Designing an antibody Fv against a Mut7-C RNase domain protein

The target is a Mut7-C RNase domain-containing protein from an unclassified Candidatus Micrarchaeota organism: MKFVVDRMLGRLVRYLRILGYETDYLDFDDEQLIKRSRKSGAILLTRDGEMAQKAGNYCRVILLRKHEVREQLKELRSRVRLRKKPRESFCPVCGGGLETVPKKSIEREVFFRVFKRQKRFWKCKNCGKIYWRGTHLRALRARLRD

Our starting Fv is: VH: DVQLQESGPGLVKPSQSLSLTCSVTGYSIISGDLWNWIRQFPGNKLEWMGYIDEDGSAYYNPSLKNRVSITRDTSKNQFFLKLNSVTAEDTARYYCTRLKSGLNYWGQGTLVTVSA VL: DIVMTQSQKFMSTSVGDRVSITCKASQNIESSVAWYQQKPGQSPKLLIYSASKRYTGVPDRFTGSGSGTDFTLTINNMKSEDLADYFCQQSFDGPTTFGAGTKLELK

Folding the sequences together gives this model.
Amino acid sequence: MKFVVDRMLGRLVRYLRILGYETDYLDFDDEQLIKRSRKSGAILLTRDGEMAQKAGNYCRVILLRKHEVREQLKELRSRVRLRKKPRESFCPVCGGGLETVPKKSIEREVFFRVFKRQKRFWKCKNCGKIYWRGTHLRALRARLRD
Amino acid sequence: DVQLQESGPGLVKPSQSLSLTCSVTGYSIISGDLWNWIRQFPGNKLEWMGYIDEDGSAYYNPSLKNRVSITRDTSKNQFFLKLNSVTAEDTARYYCTRLKSGLNYWGQGTLVTVSA
Amino acid sequence: DIVMTQSQKFMSTSVGDRVSITCKASQNIESSVAWYQQKPGQSPKLLIYSASKRYTGVPDRFTGSGSGTDFTLTINNMKSEDLADYFCQQSFDGPTTFGAGTKLELK
Repeated sequence: MKFVVDRMLGRLVRYLRILGYETDYLDFDDEQLIKRSRKSGAILLTRDGEMAQKAGNYCRVILLRKHEVREQLKELRSRVRLRKKPRESFCPVCGGGLETVPKKSIEREVFFRVFKRQKRFWKCKNCGKIYWRGTHLRALRARLRD
Repeated sequence: DVQLQESGPGLVKPSQSLSLTCSVTGYSIISGDLWNWIRQFPGNKLEWMGYIDEDGSAYYNPSLKNRVSITRDTSKNQFFLKLNSVTAEDTARYYCTRLKSGLNYWGQGTLVTVSA
Repeated sequence: DIVMTQSQKFMSTSVGDRVSITCKASQNIESSVAWYQQKPGQSPKLLIYSASKRYTGVPDRFTGSGSGTDFTLTINNMKSEDLADYFCQQSFDGPTTFGAGTKLELK
């Protein structure tokens, strides 16, 4: 399951990536977003009713009406089956794929205390950002509390 | 205004290939939209066969497996349907259509009969 | 594939009636539904797209409604020229698919 998200839903993007979904967040106009969604087989997410009506002839589109990300996730879960637990598959920041890396290969790329304490590391193939076990879970819990 | 017209043989023998042309006037097939082939069986059932987009990329109904091919000639503003290994079950009226806000322009359709 | 079910194959009606033709999708398809009219010997004609938007030139007695799985085409003040087959179509996911059609007939 892949997503293309319009600019009105930028906060939702990070959550979808934390849950392990490939999610495009691009500075495209409506026609470019629709075309991207159609060619990639992605679900287009938007808060714009006119955009949703236009897109529905070309690609899979879901209109989200809520402003708060928690409520947007609840809306989306009523329309599609989403994971409840995070996966270290995609970078929350840039959307690039994550791959496991040897601990020694990233020794100079994280704080010493993180390097000593953590055993398993992932690196974004696109932006190079480093993640370790629990990073995504903690970020998800902090955003969904309350 | 946009007009679509199907042409091609009305009779095809089993195991041969069905080939149809859609001639488009009043709009360039490279300017946008999706250019579809749809067939209607005896009994009125409609089946989408595939489309070609403005970039020349074709997309097909998986139910037709690898029997269908859609191509175009941009210089003539035409797009084409080829259906291989036909049987009597492929007897239908074949339409070319434009998708923009729904399937908003249809040709008149051409009847293709598959018979020995 | 998404199945579009038009449970009534035939509907008997009279001129001046309000007629409602239903279509049910096998899954939530949001508003990605179009409706077509086909008269004998003619090509299908687009009536409604995006569940509720009338196509250019379509009389305002035709209205579309619904979202999710349940969709309705309503004809207010039925006229004799409205006797035809009516098809719903989903464009939400996978190959686009059509309902089997509903034929309007005079009582």

The site combines helical residues K35, R38, K39, Q53, K54, G56, N57, Y58 and R79 with a loop and strand spanning C59 to I62. Numbering is sequential along each chain. Antibody residues carry VH or VL, and unlabelled residues are the target's. All structures and outcomes here are computed, not measured. Each design modifies the best so far, our reference.

We begin with VH L34Q + VH G102S + VL Y49D. The leucine, in CDR-H1, rests against R38 and Y58, while the glycine and tyrosine graze N57. Predicted affinity decreases sharply. No reliable pose emerges, and we cannot apportion blame among the mutations.

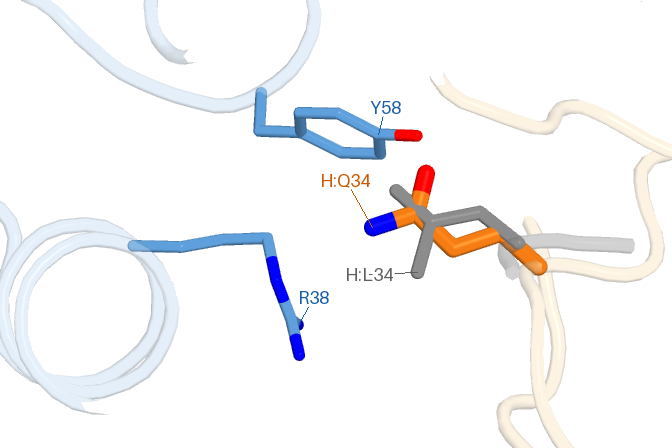
VH L34Q overlaid on the earlier pose near R38 and Y58, with old side chains gray, new ones orange and target residues blue. Each close-up shows one of several predicted models, with close polar atoms joined by dashes; the description keeps to bonds found in a majority of the models.

Next comes VH L34F + VL E30K + VL D93S. Besides the leucine, this replaces acids in CDR-L1 and CDR-L3 that pair with R79 and R60, respectively. The combination is expected to hurt badly, leaving no dependable model of the complex. Removing salt bridges and facing an arginine with lysine are plausible causes.

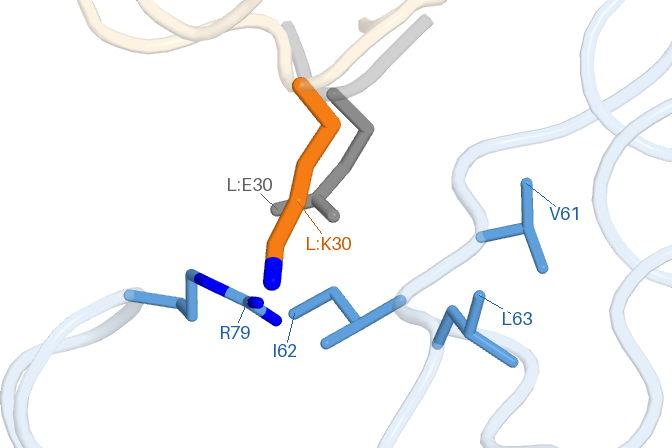
VL E30K overlaid on the earlier pose beside V61, I62, L63 and R79.

VH S101E changes a CDR-H3 serine that only brushes N57 and Y58. Predicted affinity increases, and this becomes the reference. The glutamate makes a backbone hydrogen bond with Y58 and VL S50 bonds to N57, although VH L34 loses its packing on Y58 and VL E30 its packing on R79. An acid may suit this basic surface, with K54 nearby, but no new salt bridge appears.

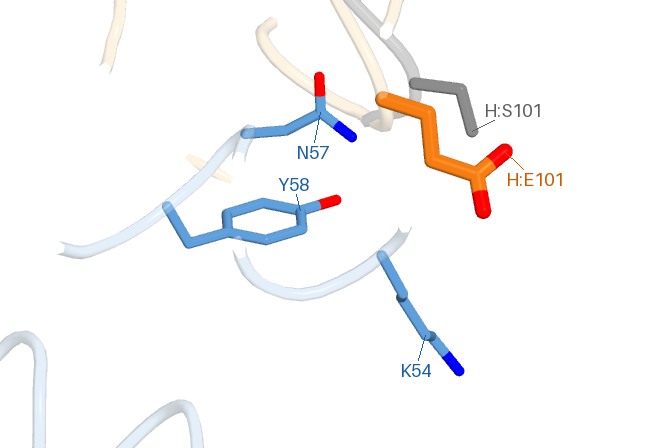
VH S101E with K54, N57 and Y58.

In CDR-H2, VH E54F replaces a glutamate that forms a salt bridge with K35. This is computed to be strongly unfavorable, and the Fv finds no convincing placement. The likely reason is that phenylalanine adds bulk and cannot pair with the lysine's charge.

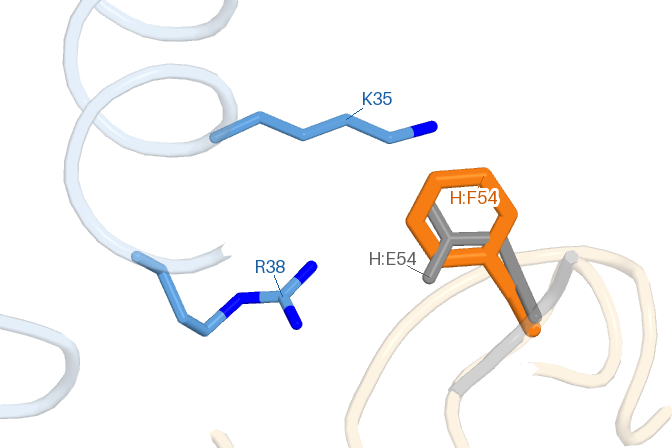
VH E54F on the earlier pose, near K35 and R38.

VL S91T alters a CDR-L3 serine that hydrogen-bonds to the G56 backbone and lies against N57. Predicted affinity holds steady, so the reference stays. Threonine keeps both interactions, presumably because it keeps the hydroxyl.

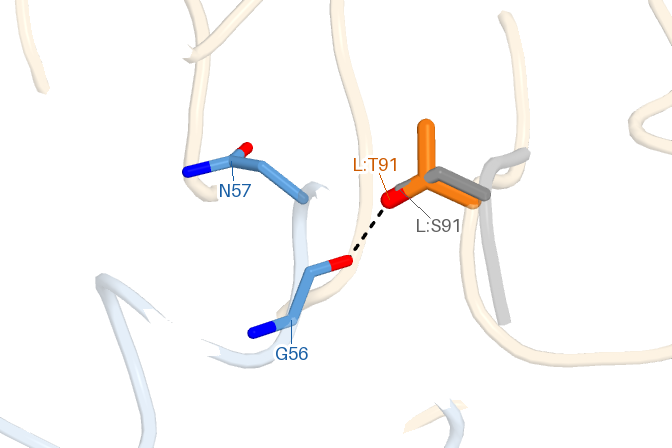
VL S91T beside G56 and N57.

Next door, VL F92Y changes a phenylalanine that leans on R60 and bonds with it backbone to backbone. The mutation is computed to be neutral, and we leave it behind. Tyrosine preserves those contacts and adds a hydrogen bond to R79, which may do little more than replace a bond to water.

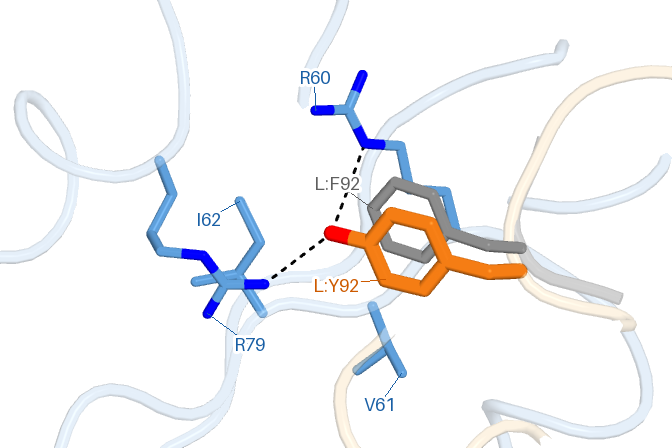
VL F92Y among R60, V61, I62 and R79.

Now take VH E54N + VH S57Y + VL S32N. The glutamate pairs with K35, the VH serine hydrogen-bonds to K39, and the VL serine sits against G56, bonding to its backbone. Predicted affinity decreases steeply, with no trustworthy pose. Losing the acid again may contribute, as may enlarging the serines.

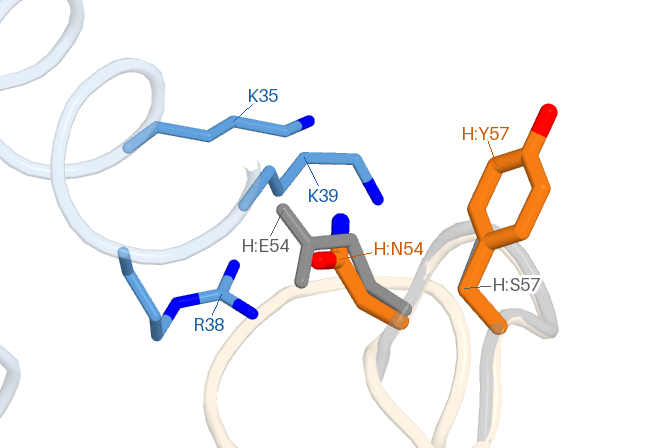
VH S57Y and VH E54N on the earlier pose, with K35, R38 and K39.

In VH L34W + VH K100I + VH E101Q, the leucine contacts R38, the lysine now just skims Y58, and the glutamate has its backbone bond with Y58. Together they are expected to hurt greatly. The complex cannot be placed reliably; tryptophan crowding or the lost acid could be responsible.

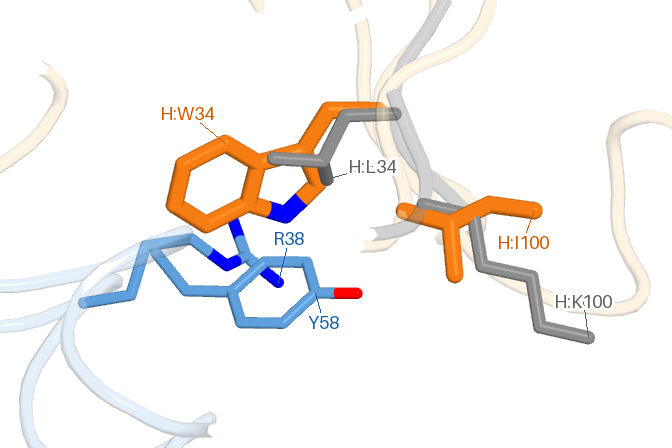
VH L34W and VH K100I overlaid on the earlier pose near R38 and Y58.

VH Y51R + VH E101D + VL S32L replaces a CDR-H2 tyrosine bonded to R38, the glutamate at Y58 and the serine at G56. The set is computed to be highly unfavorable and yields no credible pose. Arginine may repel R38, and leucine lacks a hydroxyl for G56, though neither is tested alone.

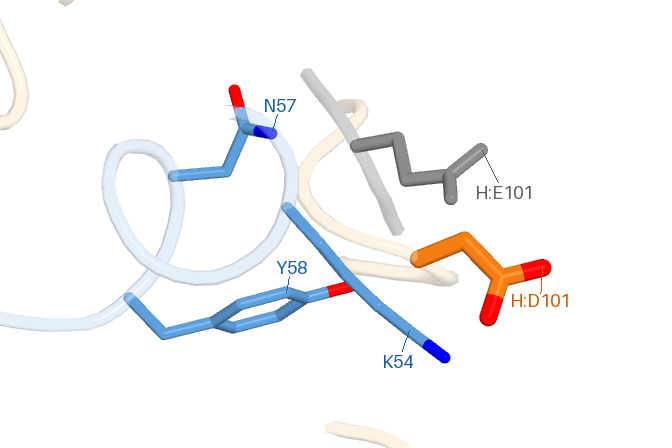
VH E101D on the earlier pose, with K54, N57 and Y58.

We turn to VH S57T + VL Y49T + VL F92W. The serine bonds to K39, the framework tyrosine grazes N57, and the phenylalanine holds R60. This combination is expected to help, and all of it enters the reference. Tryptophan gives up the backbone bond but spreads across R60, V61 and I62, while the threonines make only glancing contact. VH L34 regains Y58, and VH E101 settles against K54 and Y58; VL S32 loses its packing on G56, and VL S50 its bond to N57. Broader nonpolar contact could explain the gain, but no single mutation can take the credit.

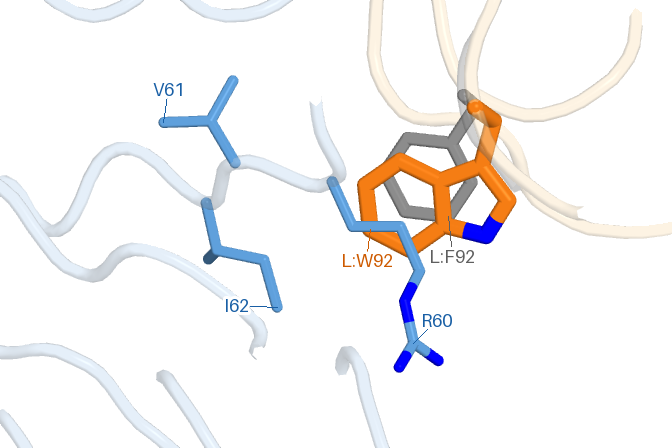
VL F92W with R60, V61 and I62.

VH Y51G + VH Y59R + VH E101D removes tyrosines that hydrogen-bond to R38 and K39, respectively, and shortens the glutamate lying against K54 and Y58. A large decrease in affinity is predicted, without a usable pose. Glycine may leave a gap and arginine may repel K39; the aspartate's own effect remains unknown.

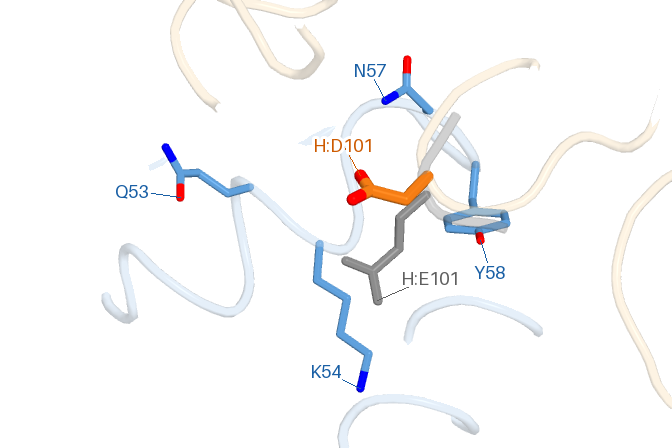
VH E101D near Q53, K54, N57 and Y58.

VL S91T returns on the updated reference, where the serine still meets G56 and N57. It is expected neither to help nor to hurt, and is not retained. Threonine again preserves the local contacts, though the salt bridge from VL D93 to R60 disappears, suggesting that bridge is dispensable in this setting.

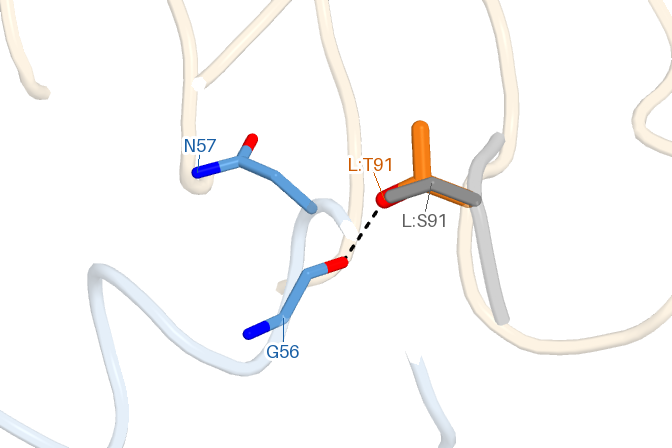
VL S91T with G56 and N57.

In CDR-L2, VL S50A trims a serine resting against Q53. Predicted affinity is essentially unchanged, and we keep the serine. Alanine makes the same contact, so the hydroxyl seems unnecessary here.

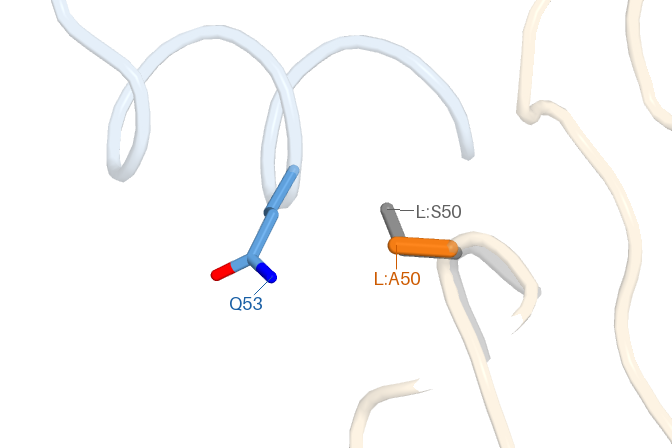
VL S50A beside Q53.

VH L99P replaces a CDR-H3 leucine that presses on Y58. Predicted affinity decreases. Proline scarcely reaches Y58, and VH E101 loses its hold on K54 and Y58, which a new bond from VH D33 to Y58 does not offset. Proline's constrained backbone probably reshapes the loop.

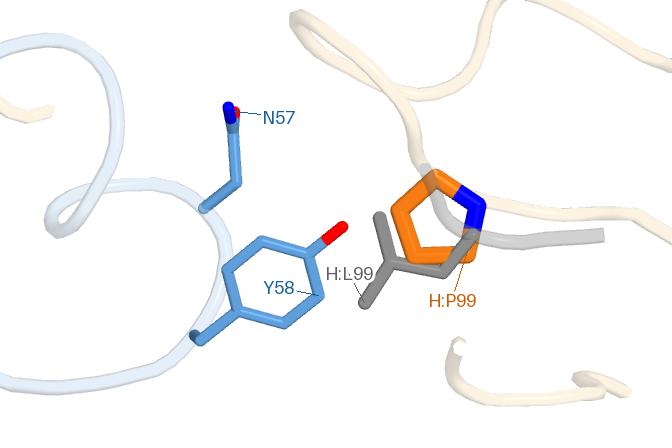
VH L99P near N57 and Y58.

Back in CDR-H2, VH D55Y changes an aspartate that forms salt bridges with K35 and K39. The mutation is expected to hurt severely, and no reliable pose remains. A bulky, neutral ring is probably a poor substitute for a compact acid between lysines.

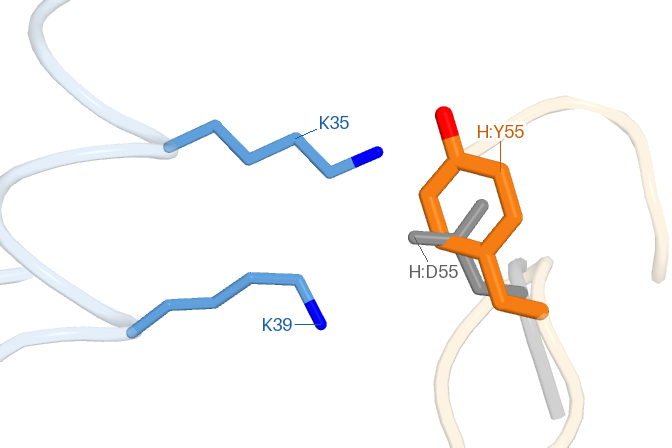
VH D55Y overlaid on the earlier pose beside K35 and K39.

VH K100R exchanges the lysine at the edge of Y58. This is computed to make little difference, so the reference stands. Arginine keeps the charge and is similarly peripheral, although VH E101 loses its packing on Y58.

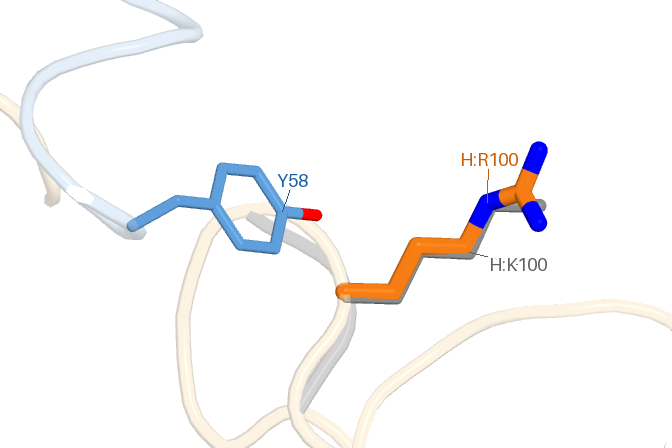
VH K100R beside Y58.

The best design overall therefore carries VH S57T + VH S101E + VL Y49T + VL F92W. Its predicted affinity is far above the start's, with moderate confidence in the modelled interface. Its sequence is: VH: DVQLQESGPGLVKPSQSLSLTCSVTGYSIISGDLWNWIRQFPGNKLEWMGYIDEDGTAYYNPSLKNRVSITRDTSKNQFFLKLNSVTAEDTARYYCTRLKEGLNYWGQGTLVTVSA VL: DIVMTQSQKFMSTSVGDRVSITCKASQNIESSVAWYQQKPGQSPKLLITSASKRYTGVPDRFTGSGSGTDFTLTINNMKSEDLADYFCQQSWDGPTTFGAGTKLELK

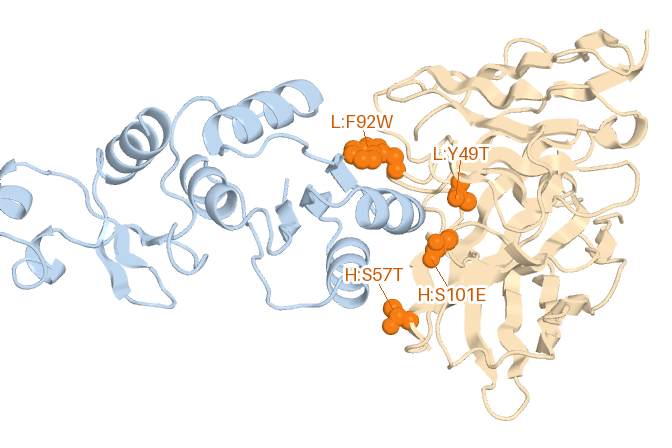
The final complex, with the target pale blue, the Fv pale orange and side chains that differ from the start as orange spheres.

So what does this target want? The predictions favor acids facing K35, R38 and K39. The evidence is clearest for VH E54 and VH D55, which sit alongside VH D53 and the hydrogen-bonding tyrosines VH Y51 and VH Y59. Around Y58, they favor leucine at VH 99 and glutamate at VH 101. The best model also keeps leucine at VH 34, small hydroxyl-bearing residues at VL 32 and VL 91 for the G56 backbone, tryptophan at VL 92 across R60 to I62, and acids at VL 30 and VL 93 facing arginines, though their individual contributions are less certain. Conservative changes at VL 50, VL 91 and VH 100 appear tolerated. Avoid aromatic replacements for VH E54 or VH D55 and proline at VH 99, and be wary of adding positive charge opposite this already basic surface.